The target is a DUF2188 domain-containing protein from a Caulobacteraceae bacterium, and the binder is a nanobody, numbered sequentially along its chain.

Target sequence: MTRTHYRHVRVEYDAAGGHLHRWTSGTGRFWLMVEPGATDEQIRAEAEAEAIRRARRNIEHNAAVSEVRILPACLGDEDA

Starting nanobody: EVQLVESGGGLVQAGGSLRLSCVASGIIDDNQFMAWYRQPPGNERDWVATIYRGRIAYADSVKGRFTVSRDNAKNTLYLQMNSLEPEDTATYYCWDDEYNIWGQGTLVTVSS

Computed backbone of the complex, before any changes:
């Protein structure tokens, strides 16, 4: 059986970062595509890595991610 | 700050081919989750295809006929459309998840 369909996954994260006199926090969301057979652990690991990249771009260059939530998937999940 | 501009749409006969381009005004790379959507006249936008890193997904209705590719050196996302059908008639939009931005769209009309 040949698998050719990636799944769309919706992720929400919380992050914060900053310096001595300024601290910024925020929440972000993004989409991933994961292997059809990816385990929950694999999906969470990929989501955490991407959340860190997004946080450092969108919040602060030294931001750390404190929470990652996998949201109910709706777009492309069944069709992809 | 980043803008997306689609081009390459036009009128084509059924069975024909078109290649759409989406040029970004900023840097795009493999980490960008990008997609093509289309909006048929009088209807909602429908997902067409997504690219993220080396992973590509297509809507069932276009699978085997459409191909997405990305040229990071040119900050451009492509949609190669083959074996076009009248049902493919729509305005095609490029979207970037990280910036949450859409292009202005490019019209594709497929005639019988």

The target's site combines strands carrying H8, R10 and the stretch from F30 to V34 with a charged helical face of E46, E50, R53, R54 and R57. Loops add Y6, E35 and L75 to D77, among others.

Every structure and binding effect here is computed, and nothing has been measured. Each variant applies its substitutions to the running best, which changes only where stated.

## F33M

Binder F33, in CDR1, rests against target H8, W31, L32 and M33. Could F33M weaken the interaction?

Yes, it is predicted to. The variant cannot be placed reliably on the target. Methionine is still hydrophobic, but its flexible chain may fill this spot poorly.

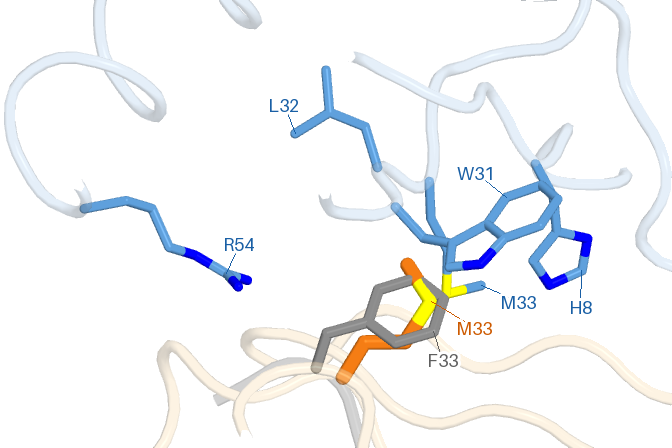
F33M beside target H8, W31, L32 and M33, with the old side chain gray, the new one orange and target residues blue. The close-ups each come from a single predicted structure, whose polar contacts are dashed; the discussion ignores those that don't recur across predictions.

## R55Y and Y99L

In CDR2, binder R55 lies against target Y6 and M33, hydrogen-bonds to the M33 backbone and forms a salt bridge with E46. In CDR3, Y99 hydrogen-bonds to target R57. Would R55Y with Y99L be expected to raise or lower binding?

Lower it, most likely by a lot. No dependable pose emerges. Tyrosine cannot replace the salt bridge, nor leucine the hydrogen bond, so either could contribute.

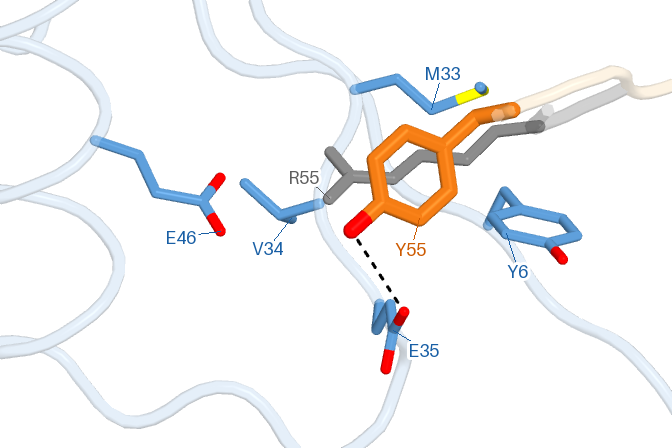
R55Y near target Y6, M33, E35 and E46.

## Y58W and Y99P

Binder Y58, in CDR2, has no lasting target contact, while Y99 bonds to target R57. Is predicted binding impaired by Y58W with Y99P?

Yes, impaired. W58 only grazes target R3, and P99 makes no stable contact. Binder E98 shifts toward target R54 and N58, suggesting that proline may disturb CDR3.

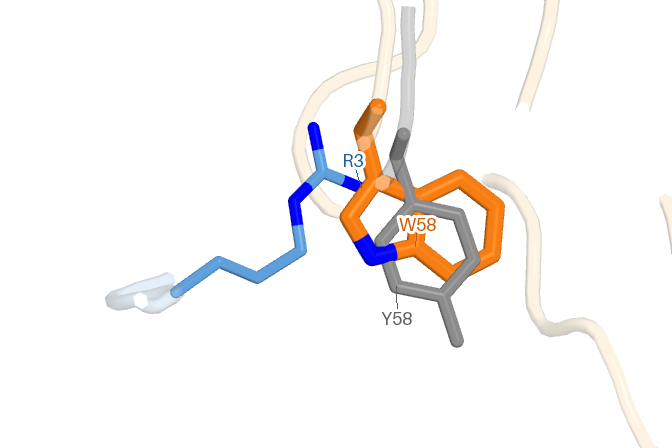
Y58W near target R3.

## T50M and R55H

Binder T50, in CDR2, hydrogen-bonds to target H8 and sits against H8 and M33; R55 pairs with target E46. Do T50M and R55H together raise, lower or preserve predicted binding?

They lower it sharply, leaving the pose uncertain. Methionine lacks threonine's hydroxyl, and histidine is shorter than arginine and mostly uncharged, so both may give up polar anchors.

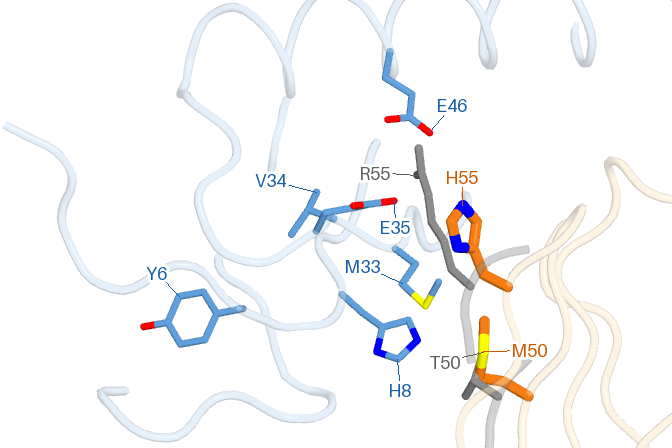
T50M and R55H near target Y6, H8, M33 and E46.

## Y52Q and E98S

Binder Y52, in CDR2, leans on target L32 and M33. E98, in CDR3, forms salt bridges with target R53 and R57 and touches R54. Could Y52Q with E98S weaken the interaction?

Unlikely; the pair should strengthen it, and becomes the running best. Q52 keeps the packing and adds a hydrogen bond to the M33 backbone, as suits an amide beside a strand. S98 hydrogen-bonds to R54 and, through its backbone, to R57, while binder R55 gains a salt bridge with target E35. Either substitution may be responsible.

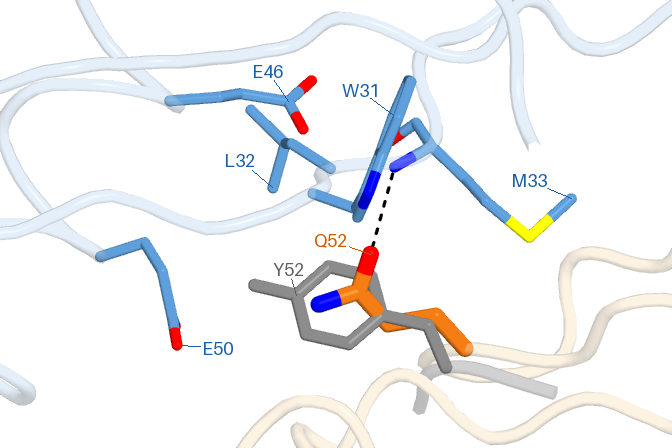
Y52Q beside target W31, L32 and M33.

## Q32G and F33L

Binder Q32, in CDR1, has no persistent contact, and F33 now touches target H8, W31, L32, M33 and L75. Would Q32G with F33L be expected to raise or lower binding?

Raise it, most likely, and both are carried forward. L33 rests on W31 and M33, and G32 brushes target R53 and R54. Binder D29 gains a salt bridge with target R53 and packs against R57, despite nearing the like-charged E50. The smaller residues may let CDR1 settle against the helix.

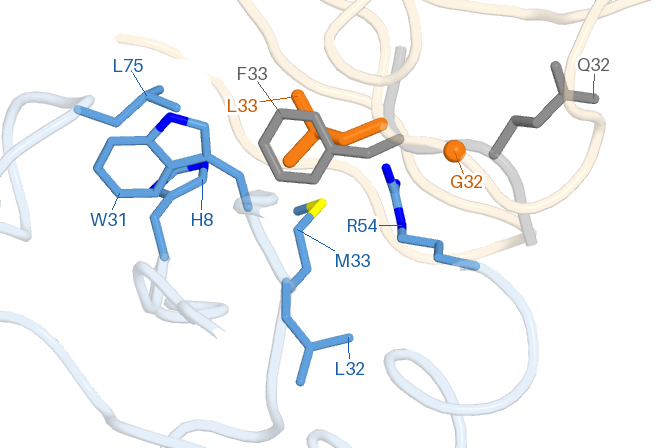
Q32G and F33L near target W31, M33, R54 and L75.

## Y99V

Binder Y99 still hydrogen-bonds to target R57. Is predicted binding impaired by Y99V?

No, it is roughly preserved, and the running best keeps Y99. Valine makes no lasting contact, so that hydrogen bond appears to be worth little here.

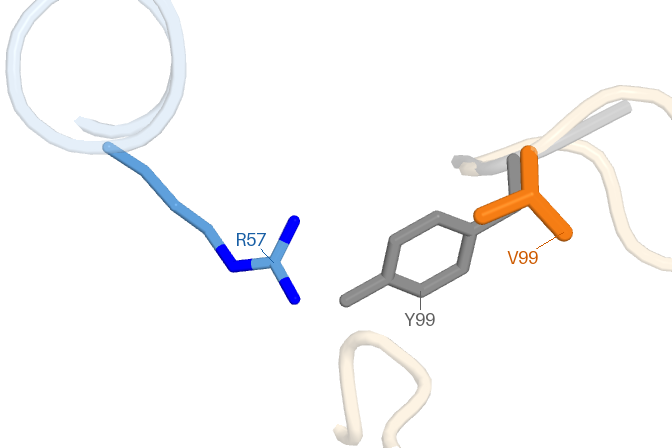
Y99V near target R57.

## I51F and R55W

Binder I51, in CDR2, only skims target M33, while R55 engages Y6, M33 and E46. Do I51F and R55W together raise, lower or preserve predicted binding?

They lower it greatly, and no trustworthy pose is found. Tryptophan offers packing surface but no charge for E46, and the added bulk at either position could distort CDR2.

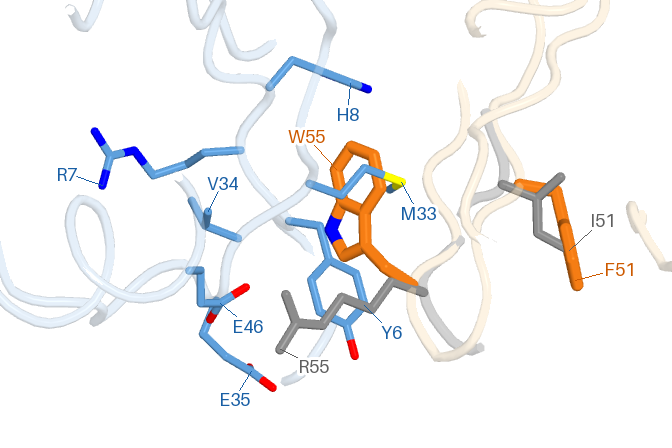
I51F and R55W, with the variant laid onto the earlier design's pose, near target Y6, M33 and E46.

## D97E

Binder D97, in CDR3, forms salt bridges with target R10 and R54, lies against F30 and W31, and hydrogen-bonds to the W31 backbone. Could D97E weaken the interaction?

Yes, it likely does. E97 keeps these contacts except the bridge to R10. Binder L33 leaves target M33 and framework W47 leaves target G76, though small contacts appear elsewhere. The charge is unchanged, so the extra length probably spoils the fit.

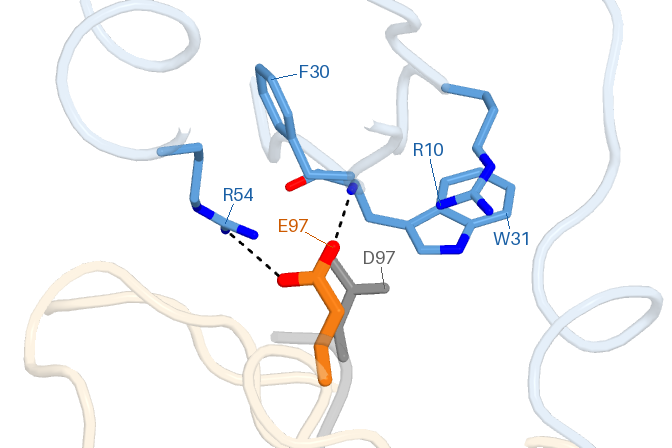
D97E among target R10, F30, W31 and R54.

## D29E and R55L

Binder D29, in CDR1, pairs with target R53 and R57 and lies near E50; R55 pairs with target E46. Would D29E with R55L be expected to raise or lower binding?

Lower it substantially, with no reliable placement. Leucine can supply neither arginine's salt bridge nor its hydrogen bond to the M33 backbone, although lengthening D29 could also hurt.

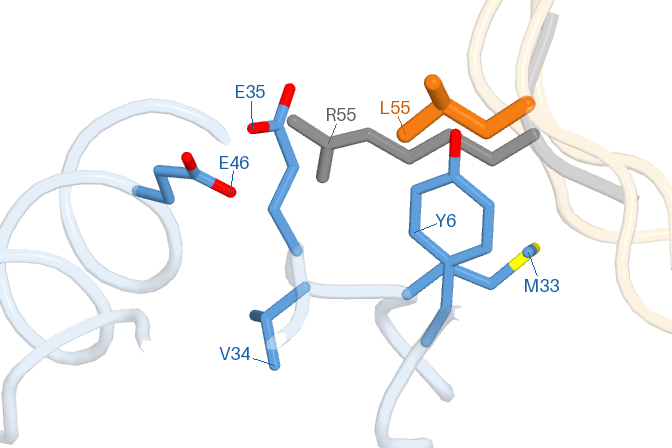
R55L near target Y6, M33, E35 and E46.

## N31Y and L33F

Binder N31, in CDR1, touches target R53, and L33 touches target W31 and M33. Is predicted binding impaired by N31Y with L33F?

Yes, impaired. Y31 still meets target R53 and F33 additionally reaches H8 and L75, but the binder's own R53 loses its salt bridge with target E50. The contacts do not clearly explain the decline.

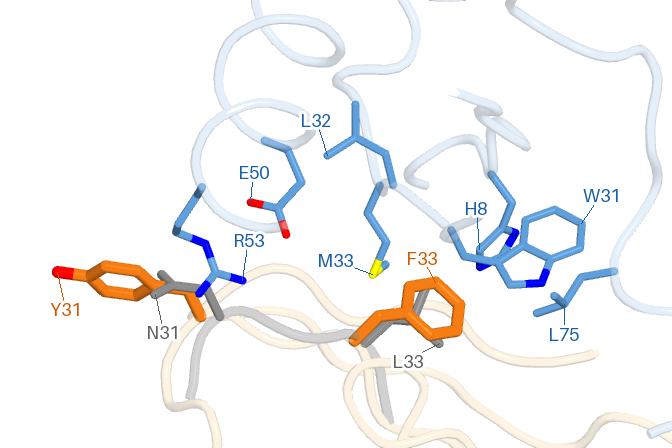
N31Y and L33F near target H8, W31, M33, R53 and L75.

## N31H

Binder N31 rests against target R53 without a hydrogen bond. Does N31H raise, lower or preserve predicted binding?

It raises it, giving a new running best. H31 both packs against and hydrogen-bonds to target R53, plausibly because a neutral histidine can accept a bond from arginine. Target R54 switches partners from binder D97 to D29. Binder R53 loses its bridge to target E50, but also its unfavorable closeness to target R53.

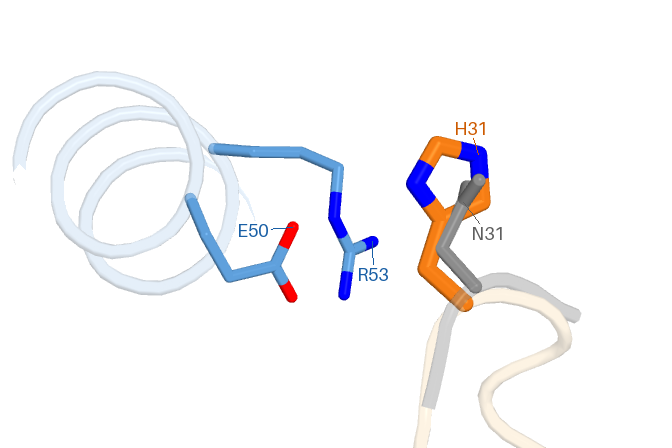
N31H near target E50 and R53.

## S98E

Binder S98 hydrogen-bonds to target R54. Could S98E, restoring the original residue, weaken the interaction?

Yes, it likely weakens it. E98 forms salt bridges with target R53 and R57, but binder D29 loses its hold on R54 and R57, and R54 returns to D97. The acids may be competing for the same arginines, so added salt bridges need not help.

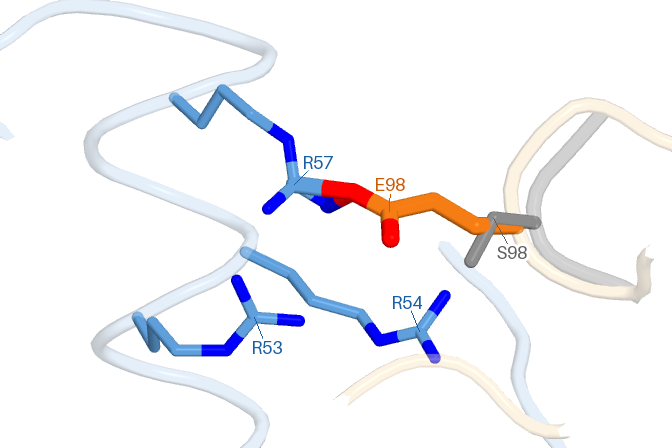
S98E facing target R53, R54 and R57.

## D29S

Binder D29 forms salt bridges with target R53 and R54 and packs against R57, close to E50. Would D29S be expected to raise or lower binding?

Lower it, and by a wide margin. S29 scarcely reaches R57, and binder S98 and Y99 lose their hydrogen bonds to the helix. Aspartate's attraction to the arginines seems to outweigh any repulsion from E50.

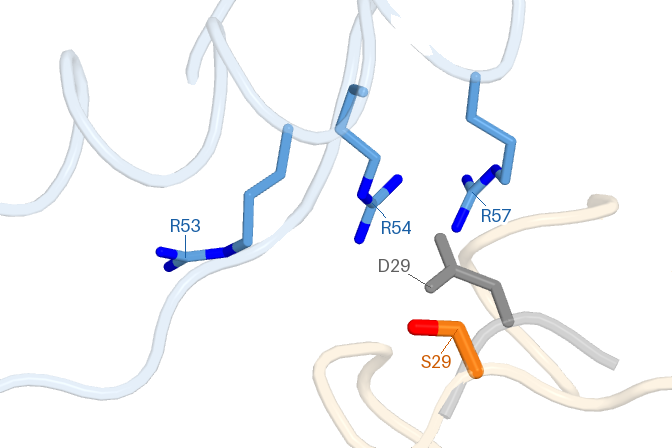
D29S facing target R53, R54 and R57.

## D29E and H31K

Binder D29 pairs with target R53 and R54, and H31 hydrogen-bonds to the same R53. Is predicted binding impaired by D29E with H31K?

Yes, severely. E29 pairs with target R57 instead, K31 brings a positive charge beside target R53, and binder S98 loses its bond to R54. A displaced acid and charge repulsion probably both matter.

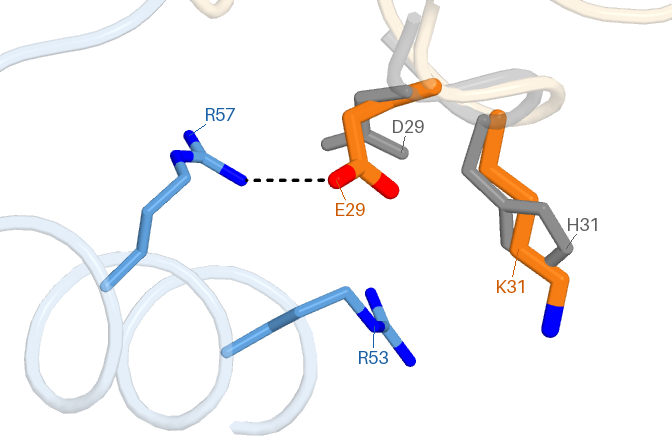
D29E and H31K near target R53 and R57, with the old binder laid onto the new pose.

## I28M and L33F

Binder I28, in CDR1, grazes target R57, and L33 sits against target W31, M33 and L75. Do I28M and L33F together raise, lower or preserve predicted binding?

They lower it. M28 has no stable contact, and although F33 adds target H8, binder D29 loses R54 and R57. The larger ring may shift CDR1, but it is not tested alone.

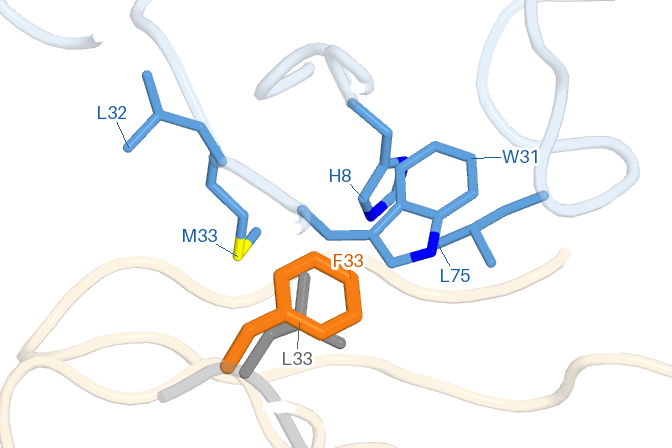
L33F among target H8, W31, M33 and L75.

## T50P and A59H

Binder T50 hydrogen-bonds to target H8, and A59, in CDR2, lightly touches target D77. Could T50P with A59H weaken the interaction?

Yes, it likely weakens it a great deal. P50 packs against H8, M33 and L75 without the hydrogen bond, H59 finds no steady partner, and binder D29 loses target R54. Proline may also strain the binder's strand.

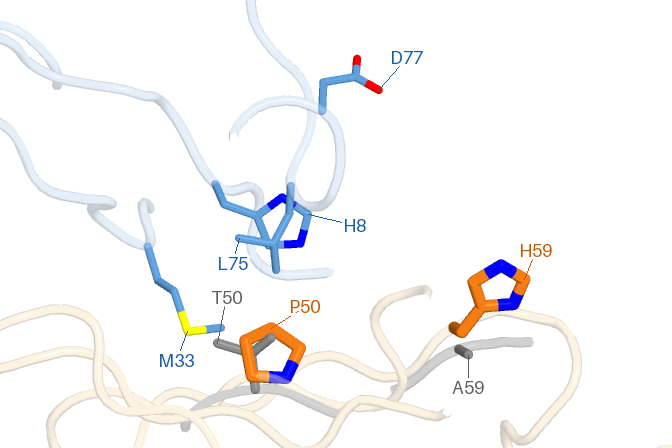
T50P and A59H near target H8, M33, L75 and D77.

## R55F and S98H

Binder R55 now bridges to target E35 and E46, and S98 bonds to target R54. Would R55F with S98H be expected to raise or lower binding?

Lower it drastically, leaving no convincing pose. Phenylalanine cannot pair with either glutamate, and histidine may crowd the helix.

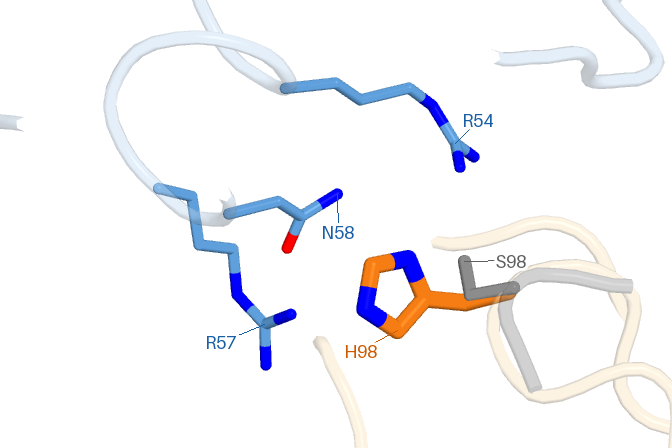
S98H near target R54, R57 and N58, with the variant laid onto the earlier design's pose.

## Q52H and S98Q

Binder Q52 touches target L32 and M33 and bonds to the M33 backbone, while S98 bonds to target R54. Is predicted binding impaired by Q52H with S98Q?

Yes, strongly. H52 retains glutamine's contacts, and Q98 hydrogen-bonds to target R53 and R57, but binder D29 loses R54 and R57. This echoes S98E, suggesting that a longer side chain at 98 displaces D29 even without a charge.

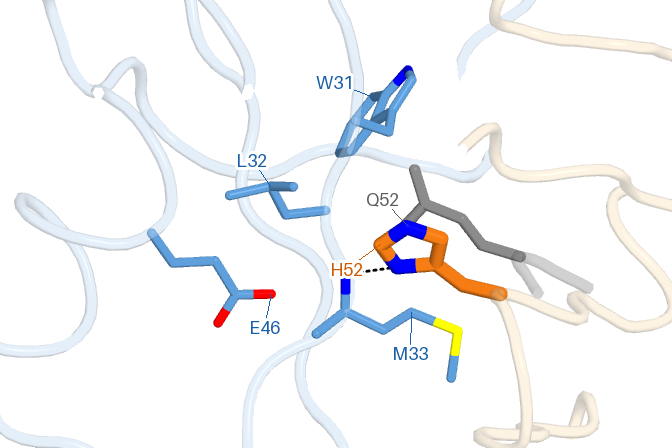
Q52H beside target W31, L32 and M33.

## What the target wants

The best design overall carries N31H, Q32G, F33L, Y52Q and E98S. It is predicted to bind far better than the start, with moderate confidence in the modelled interface.

Final nanobody: EVQLVESGGGLVQAGGSLRLSCVASGIIDDHGLMAWYRQPPGNERDWVATIQRGRIAYADSVKGRFTVSRDNAKNTLYLQMNSLEPEDTATYYCWDDSYNIWGQGTLVTVSS

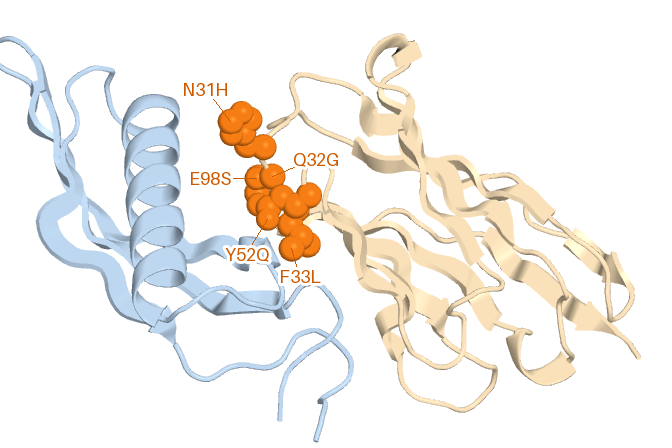
The whole final complex, with the target pale blue, the binder pale orange and side chains that differ from the start as orange spheres.

On the target's arginine-rich helix, the predictions favor aspartate at binder position 29, histidine at 31 and a small serine at 98. Binder position 99 tolerates valine.

Along the target's strands, they favor a short acid at binder 97, reaching target R10 and the W31 backbone. They also favor leucine at binder 33 next to glycine at 32, threonine at 50 for target H8, and glutamine at 52 for the M33 backbone, though these choices are tested only in pairs. Binder W47 and W95 supply further packing and are never varied. Arginine at binder 55 suits target E35 and E46: every variant replacing it fares far worse, although each also carries a second substitution.

The predictions argue against removing the charge at binder 29 or 55, lengthening the side chains at 97 or 98, and placing a positive charge beside target R53. Above all, they discourage new contacts that come at the expense of binder D29's hold on the helix.